Researcher: The target is a GIN domain-containing protein from Sphingobacterium, possibly just one domain of it: MKRILTIAFISFLYVAQAQERETRKITAPDGISSATSLRVDYIHSNRNEVIVEADNPEHLSLIETTVKNGTLYVQYKRNSSIRNARNNRVTVYSSKIPTRFSASSSSSIYTDETIKANKISVDVSSSAKISLKKLIADDQPFNELF

The starting antibody Fv, with heavy and light chains each numbered sequentially, is: VH: QVQLVQSGAEVKKPGSSVKVSCKASGGTFGINVVSWVRQAPGQGLEWMGWILLIFDLKNYAQKFQGRVIITADESSNTAYMELNSLKSEDTAVYYCAKTNSSKVIFDIDAFDFPLGIWGQGTMVTVSS VL: DIVLTQTPLSLPVSLGDQASISCRSSQSLLYSNGNSYLHWYLQKPGQSPKLLIYKTTNRYSGVPDRFSGSGSGTDFTLKISRVEAEDLGVYFCSQFNRRGRPTFGAGTKLELK

Folding the sequences together gives this model.
């Protein structure tokens, strides 16, 4: 009785460290809320989805992107410990133009899209930042109304 | 609570310019609205202008239009007011001030930014 | 621009007196949300102005309850129920224009008789 012992030689392909990426479908929100040091970018689109980018699969799995009562929440899961995040960010593609923005806990929300609204809600706390450079109200650039 | 710390007193000649700085410390600008208000000796408060960084929006009082430039640098938490073509009647204490609210509802028909936080003031004396 | 007219310009008092300061606006400051956007500031001698009352009736943080604001539309009042020494100084009313141009009243000096 002869047993043939096959030693499998596992060749590891060295892949350059690539940013992890996931596309998640969302209901089109009318508000965006960011927290926990995440960068959020809004882009107007016929798609209603978020693209989540993270340094590794563990970070990717910890990034929540949930819509509740018309608000998209972008944050790390509760009780998460994140170290050395470099390229964790979320890009929001939505067919609705949001008019409610909230950023906290050193997170940020940016858009270069034109926001057309006569009323917009902004809440910025805890070293967070929101940048909405292109606002049109009453059919003219907001800065021309003053 | 955020504190606003202004640059020191200045003595200027007529026809020159002054640039006053206003640094937020102990926090960030929050809503990013900074107003500039001056007070001549023995006189009342005079609004000069404001900057709202979140929309890159500025507004100047008509009296100062063309002479005043209000800017800000978000990376350094510093706002600036530059007043050009100085005259003796520009002798005043110059204040920066901002709201103390983290939430703003921008309604085209109802702008309001009560000034909850004030800098210490910067005396600018214009004399020959 | 919206003109704010304060009366009186000088208000001599004794400590313990009740004080009342009027501010009249050239246009209504009442908005559709039911708020009148009229604010009060106190400038004590040698100090920066400090916010006292915002949106007509709301006391700013740390402001004693002897200060009260009232009014709506064009007519506003600041009351001090019992004047204390630290209340002396100049009181300014202020508003934002609907086009974002704030204005100040000329001030009311609260001073000892």

Modeller: The complexes are computer models, so every structure and binding outcome is predicted rather than measured.

Researcher: What does heavy Lys103 to Gln do, in CDR-H3?

Modeller: It is predicted to impair binding. The lysine lies against target Asp123, whereas the mutant cannot be placed reliably on the target. Losing a positive charge beside an acidic residue is a plausible cause. The starting design remains the incumbent.

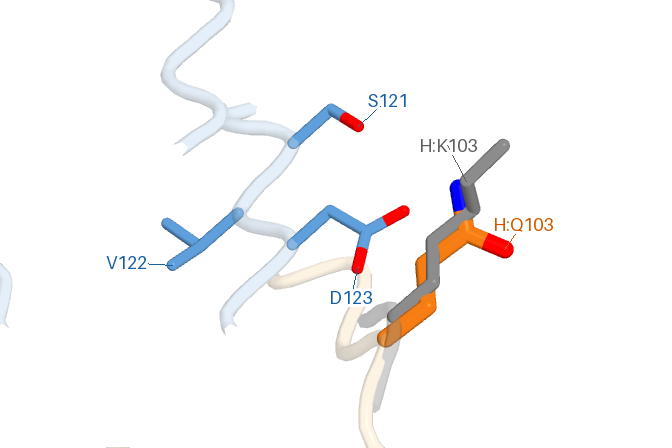
Heavy Lys103 to Gln near target Ser121, Val122 and Asp123, with the old side chain gray, the new one orange and the target blue. In every panel, a dashed line is a polar contact in that particular model; only those that persist from model to model count as bonds in the text.

Researcher: How about heavy Phe55 to Tyr, Asn59 to Asp and Ile108 to Leu together?

Modeller: That mutant is predicted to bind worse, and its position is uncertain. In the incumbent, heavy Phe55 meets target Leu132, Leu135 and Phe142, heavy Asn59 meets target Phe146, and heavy Ile108 sits among target Asn118, Ala137, Asp138 and Leu145. Added polarity or altered branching could disturb these largely greasy contacts, but no substitution can be singled out.

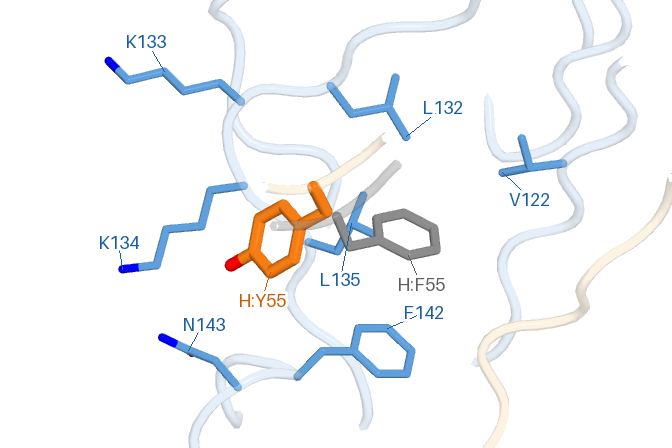
Heavy Phe55 to Tyr, with target residues including Leu132, Leu135 and Phe142.

Researcher: And heavy Thr28 to Phe with heavy Ile105 to Thr?

Modeller: The pair is predicted to improve binding and becomes the incumbent. In CDR-H1, heavy Phe28 reaches target Val124, where threonine had no lasting contact. Heavy Thr105 lies against target Lys119 as isoleucine did, while heavy Ser102 loses a hydrogen bond to target Asp123. Either the new hydrophobic contact or a more polar neighbour for the lysine could account for the gain.

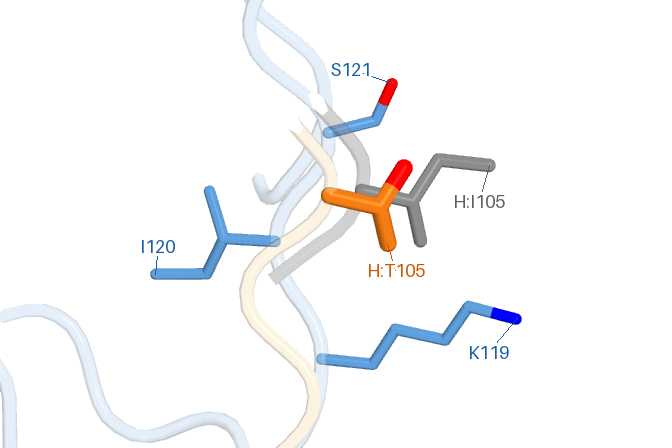
Heavy Ile105 to Thr beside target Lys119, Ile120 and Ser121.

Researcher: What happens with heavy Phe111 to Glu?

Modeller: Binding is predicted to be worse, so the phenylalanine stays. Its ring rests against target Phe142 and Phe146, while glutamate holds no steady contact. Heavy Leu57 also loses touch with target Phe146. A charged group is probably a poor partner for this aromatic patch.

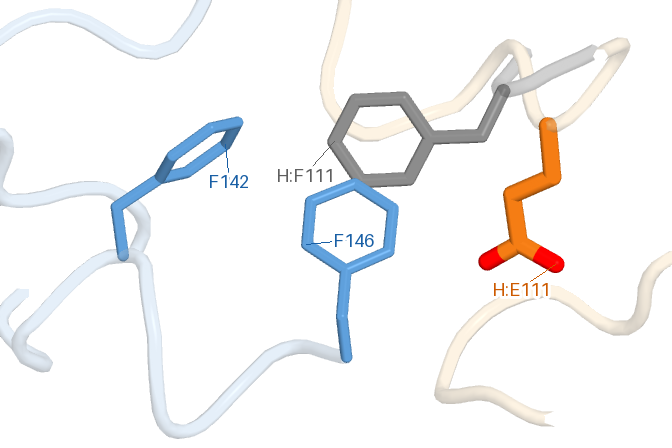
Heavy Phe111 to Glu near target Phe142 and Phe146.

Researcher: What about heavy Phe106 to Tyr?

Modeller: This is predicted to improve binding greatly, giving a new incumbent. Tyrosine keeps the backbone hydrogen bond to target Ile120 and restores a contact with target Val122 that phenylalanine made in the starting design. Elsewhere, heavy Lys103 forms a salt bridge with target Asp123, and heavy Phe55 leaves target Ile120. CDR-H3 may sit better along the target strand, though no bond from the new hydroxyl explains the size of the gain.

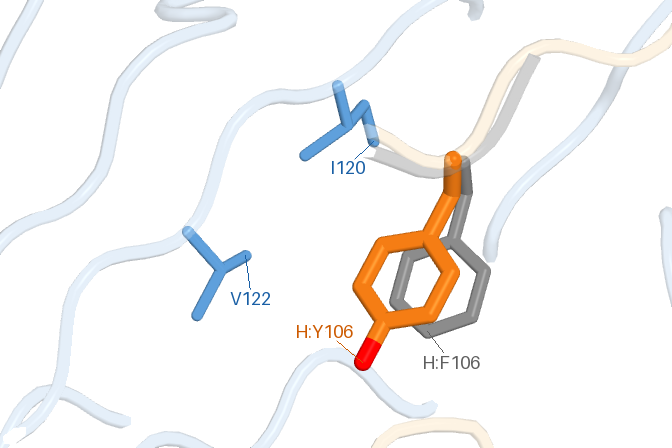
Heavy Phe106 to Tyr with target Ile120 and Val122.

Researcher: Does light Gly100 to Pro, in CDR-L3, matter?

Modeller: Predicted binding is essentially unchanged. Glycine only grazes target Phe146, and proline has no stable contact. Heavy Ile54 gains a backbone hydrogen bond to target Lys133, heavy Phe55 reaches target Ile120 and light Arg98 reaches target Leu145, while heavy Leu57 leaves target Phe146. These shifts bring no apparent net benefit, and the incumbent stands.

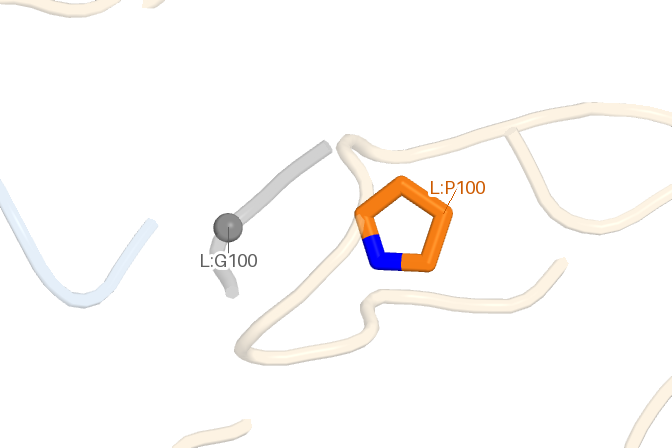
Light Gly100 to Pro, with the old binder laid onto the new pose and no target residue close enough to draw.

Researcher: Take heavy Phe28 to His, Ser102 to Asp and Phe111 to Tyr.

Modeller: Together they are predicted to impair binding severely. Heavy His28 gives up target Val124 and merely brushes target Ser127 and Ala128. Heavy Tyr111 keeps target Phe146 but loses Phe142. Heavy Asp102 preserves the backbone hydrogen bond to target Val124, yet brings a negative charge near target Asp123. Lost hydrophobic contact and repulsion could both contribute.

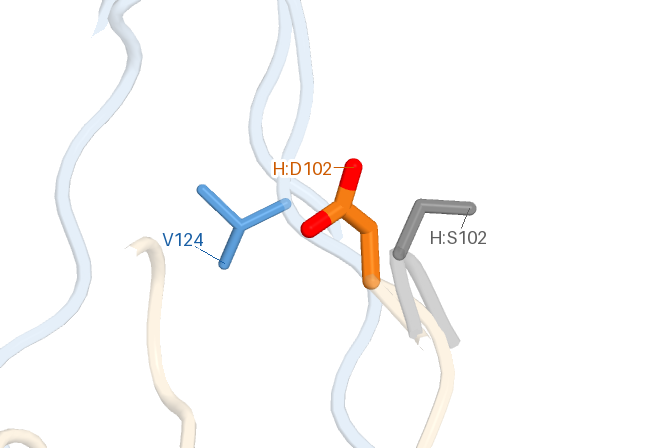
Heavy Ser102 to Asp beside target Val124.

Researcher: How do heavy Phe55 to Tyr, Asp107 to Tyr and Ile108 to Phe fare?

Modeller: The mutant is predicted to bind much worse, with no dependable placement. Heavy Asp107 normally lies against target Lys119, so tyrosine removes a complementary charge. The larger side chains at heavy 55 and 108 may also crowd their sites around target Leu135 and Ala137, but these effects cannot be separated.

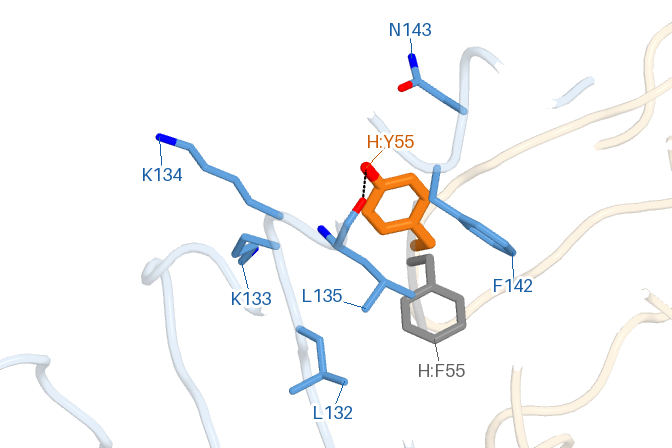
Heavy Phe55 to Tyr, with target Leu132, Lys133, Leu135 and Phe142 among the residues drawn.

Researcher: What of heavy Leu57 to Pro, heavy Ile108 to Val and light Asn33 to Asp?

Modeller: This mutant is predicted to bind better and takes over as incumbent. Heavy Val108 keeps the backbone hydrogen bond to target Asn118 and trades contact with target Asp138 for Phe142. In CDR-H2, heavy Leu57 touched target Phe142, Asn143 and Phe146, whereas proline only skims Asn143 and Glu144. Light 33 has no steady contact either way.

Meanwhile, heavy Asp56 gains a backbone hydrogen bond to target Lys133, heavy Phe55 reaches target Ile120, and heavy Tyr106 reaches target Phe142. Smaller side chains may let the loops settle closer, although the credit belongs to the set.

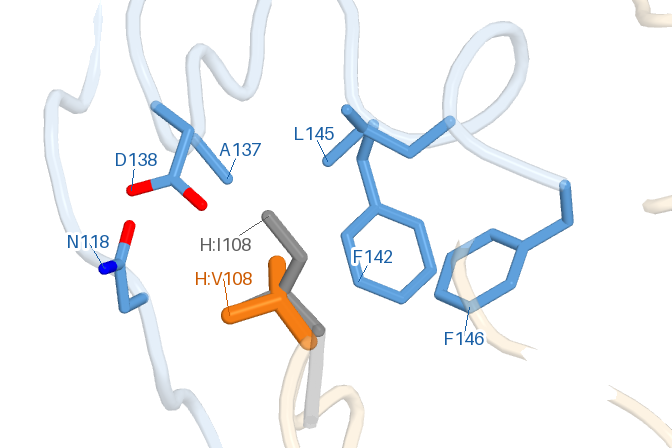
Heavy Ile108 to Val, with target residues including Asn118, Ala137, Phe142 and Leu145.

Researcher: And heavy Thr105 to Ser alone?

Modeller: It is predicted to impair binding sharply. Threonine rests against target Lys119, but serine makes only glancing contact with target Lys119, Ile120 and Ser121. Threonine and the original isoleucine both branch at the beta carbon, which favors an extended strand, so serine may sacrifice both contact and backbone shape.

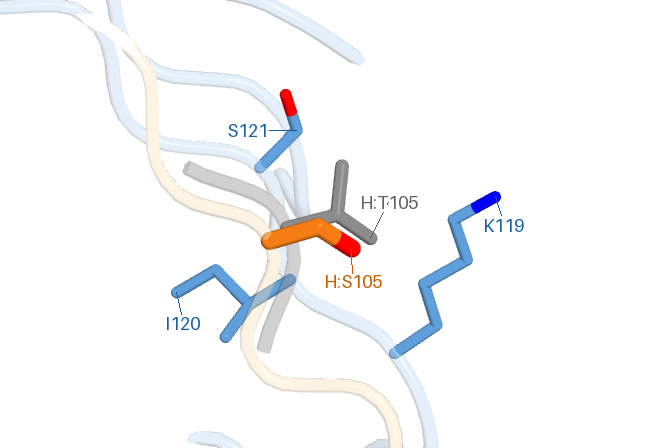
Heavy Thr105 to Ser beside target Lys119, Ile120 and Ser121.

Researcher: Consider heavy Ile31 to Trp, Asn59 to Ser and Asp107 to Tyr.

Modeller: Predicted binding is far worse, and the model settles on no clear arrangement. Heavy Ile31 fits against target Val122 and Val124, where tryptophan may be too bulky. Heavy Asn59 has no steady contact in the incumbent, while heavy Tyr107 again removes the charge beside target Lys119. Their individual shares are unknown.

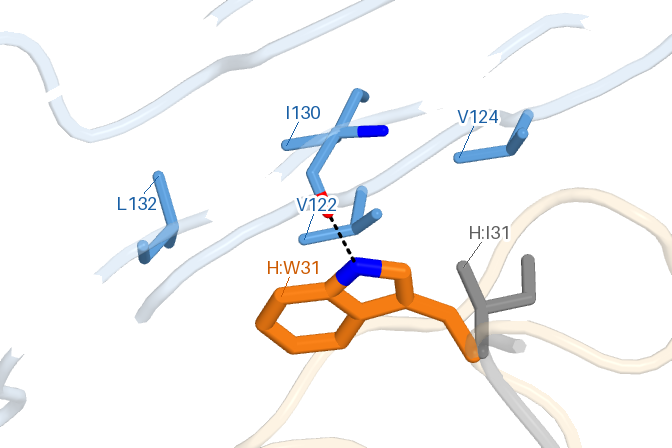
Heavy Ile31 to Trp near target Val122, Val124, Ile130 and Leu132.

Researcher: What about heavy Phe55 to Leu with light Phe96 to Leu and light Arg99 to Tyr?

Modeller: A large loss of binding is predicted. Heavy Leu55 keeps target Leu132, Leu135 and Phe142 but misses Ile120. Light Leu96 loses target Phe146, and light Tyr99 loses the salt bridge to target Asp138. Heavy Asp56 and Val108 also lose their links to target Lys133 and Leu145, respectively. New contacts, such as heavy Leu52 with target Phe142, apparently cannot compensate.

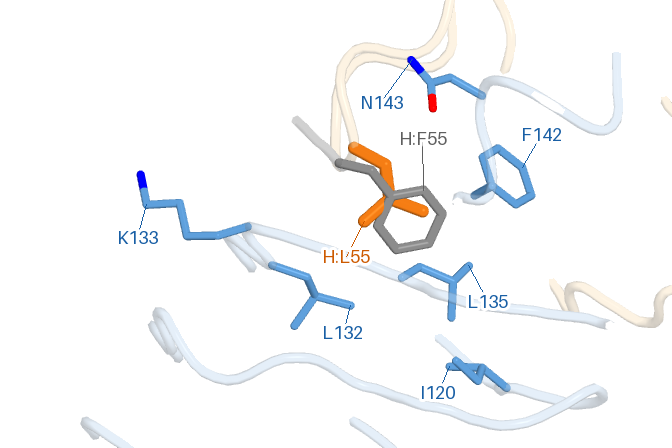
Heavy Phe55 to Leu, with target residues including Ile120, Leu132, Leu135 and Phe142.

Researcher: And heavy Ile54 to Leu with light Arg99 to Met?

Modeller: This pair is also predicted to bind much worse. Heavy Leu54 still touches target Val122 and Leu132, but loses Ile130 and the backbone hydrogen bond to Leu132. Methionine cannot make the salt bridge to target Asp138. The same links to target Lys133 and Leu145 disappear, and light Phe96 leaves target Phe146. Both mutants lacking light Arg99 share several losses, suggesting it helps anchor this side, though neither isolates it.

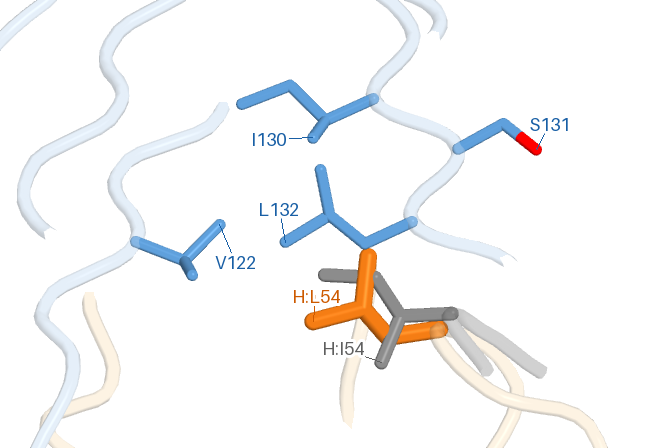
Heavy Ile54 to Leu with target Val122, Ile130, Ser131 and Leu132.

Researcher: How about heavy Leu52 to Ala, Phe55 to Asn and Tyr106 to Arg?

Modeller: They are predicted to impair binding heavily, leaving the pose unresolved. Heavy Leu52 hardly reaches target Asn143, but heavy Phe55 and Tyr106 both cover target Ile120 and Phe142. Replacing those rings with polar and charged groups probably undermines the hydrophobic centre of the interface.

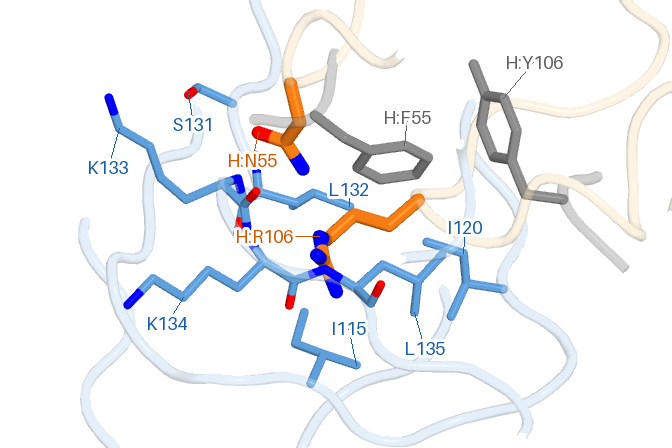
Heavy Tyr106 to Arg and Phe55 to Asn, laid onto the earlier design's pose, near target Ile120, Leu132 and Leu135.

Researcher: What do heavy Thr105 to Ile, heavy Asp107 to Asn and light Arg98 to Lys do?

Modeller: The mutant is predicted to bind worse. Both heavy positions still touch target Lys119, though asparagine is uncharged. Light Lys98 keeps target Phe146 but loses arginine's salt bridge to target Asp138. Heavy Leu52 gains target Phe142 and heavy Asp56 gains a backbone hydrogen bond to target Leu132, but weaker charge pairing may outweigh them.

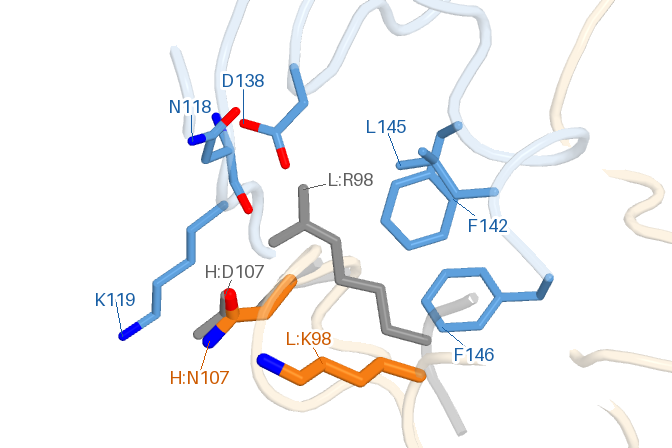
Heavy Asp107 to Asn and light Arg98 to Lys, with target residues including Lys119, Asp138 and Phe146.

Researcher: Which design is best overall?

Modeller: The incumbent, which has a confidently modelled interface and is predicted to bind far better than the start. It carries heavy Thr28 to Phe, Leu57 to Pro, Ile105 to Thr, Phe106 to Tyr and Ile108 to Val, plus light Asn33 to Asp: VH: QVQLVQSGAEVKKPGSSVKVSCKASGGFFGINVVSWVRQAPGQGLEWMGWILLIFDPKNYAQKFQGRVIITADESSNTAYMELNSLKSEDTAVYYCAKTNSSKVTYDVDAFDFPLGIWGQGTMVTVSS VL: DIVLTQTPLSLPVSLGDQASISCRSSQSLLYSDGNSYLHWYLQKPGQSPKLLIYKTTNRYSGVPDRFSGSGSGTDFTLKISRVEAEDLGVYFCSQFNRRGRPTFGAGTKLELK

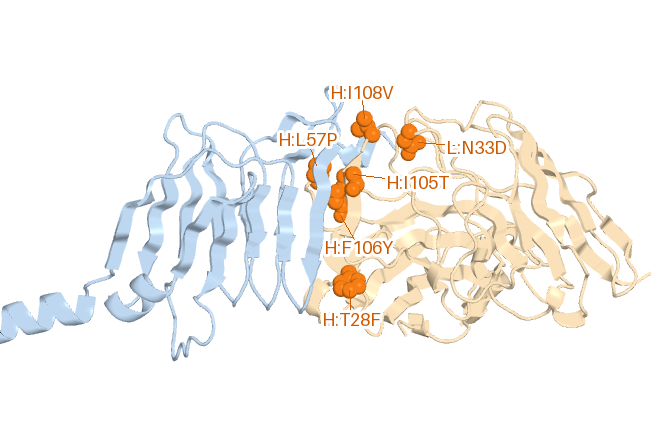
The final complex, with the target pale blue, the binder pale orange and side chains that differ from the start as orange spheres.

Researcher: So what does this target want from a binder?

Modeller: The predictions favor strand-like backbone pairing, with heavy 102, 104, 106 and 108 bonding to target Val124, Val122, Ile120 and Asn118, and heavy 54 and 56 to target Leu132 and Lys133. The hydrophobic surface suits branched side chains at heavy 31, 54 and 108, and aromatics at heavy 55 and 106, especially tyrosine at 106. Heavy Trp50, heavy Phe111 and light Phe96 gather around target Phe146.

Around these, the predictions favor heavy Lys103 by target Asp123, heavy Thr105 and Asp107 by target Lys119, and light Arg98 and Arg99 by target Asp138. Single substitutions argue against glutamine at heavy 103, serine at heavy 105 and glutamate at heavy 111. Combined ones argue, less certainly, against replacing heavy Phe55, enlarging heavy 31 or 108, or breaking the other charge pairs.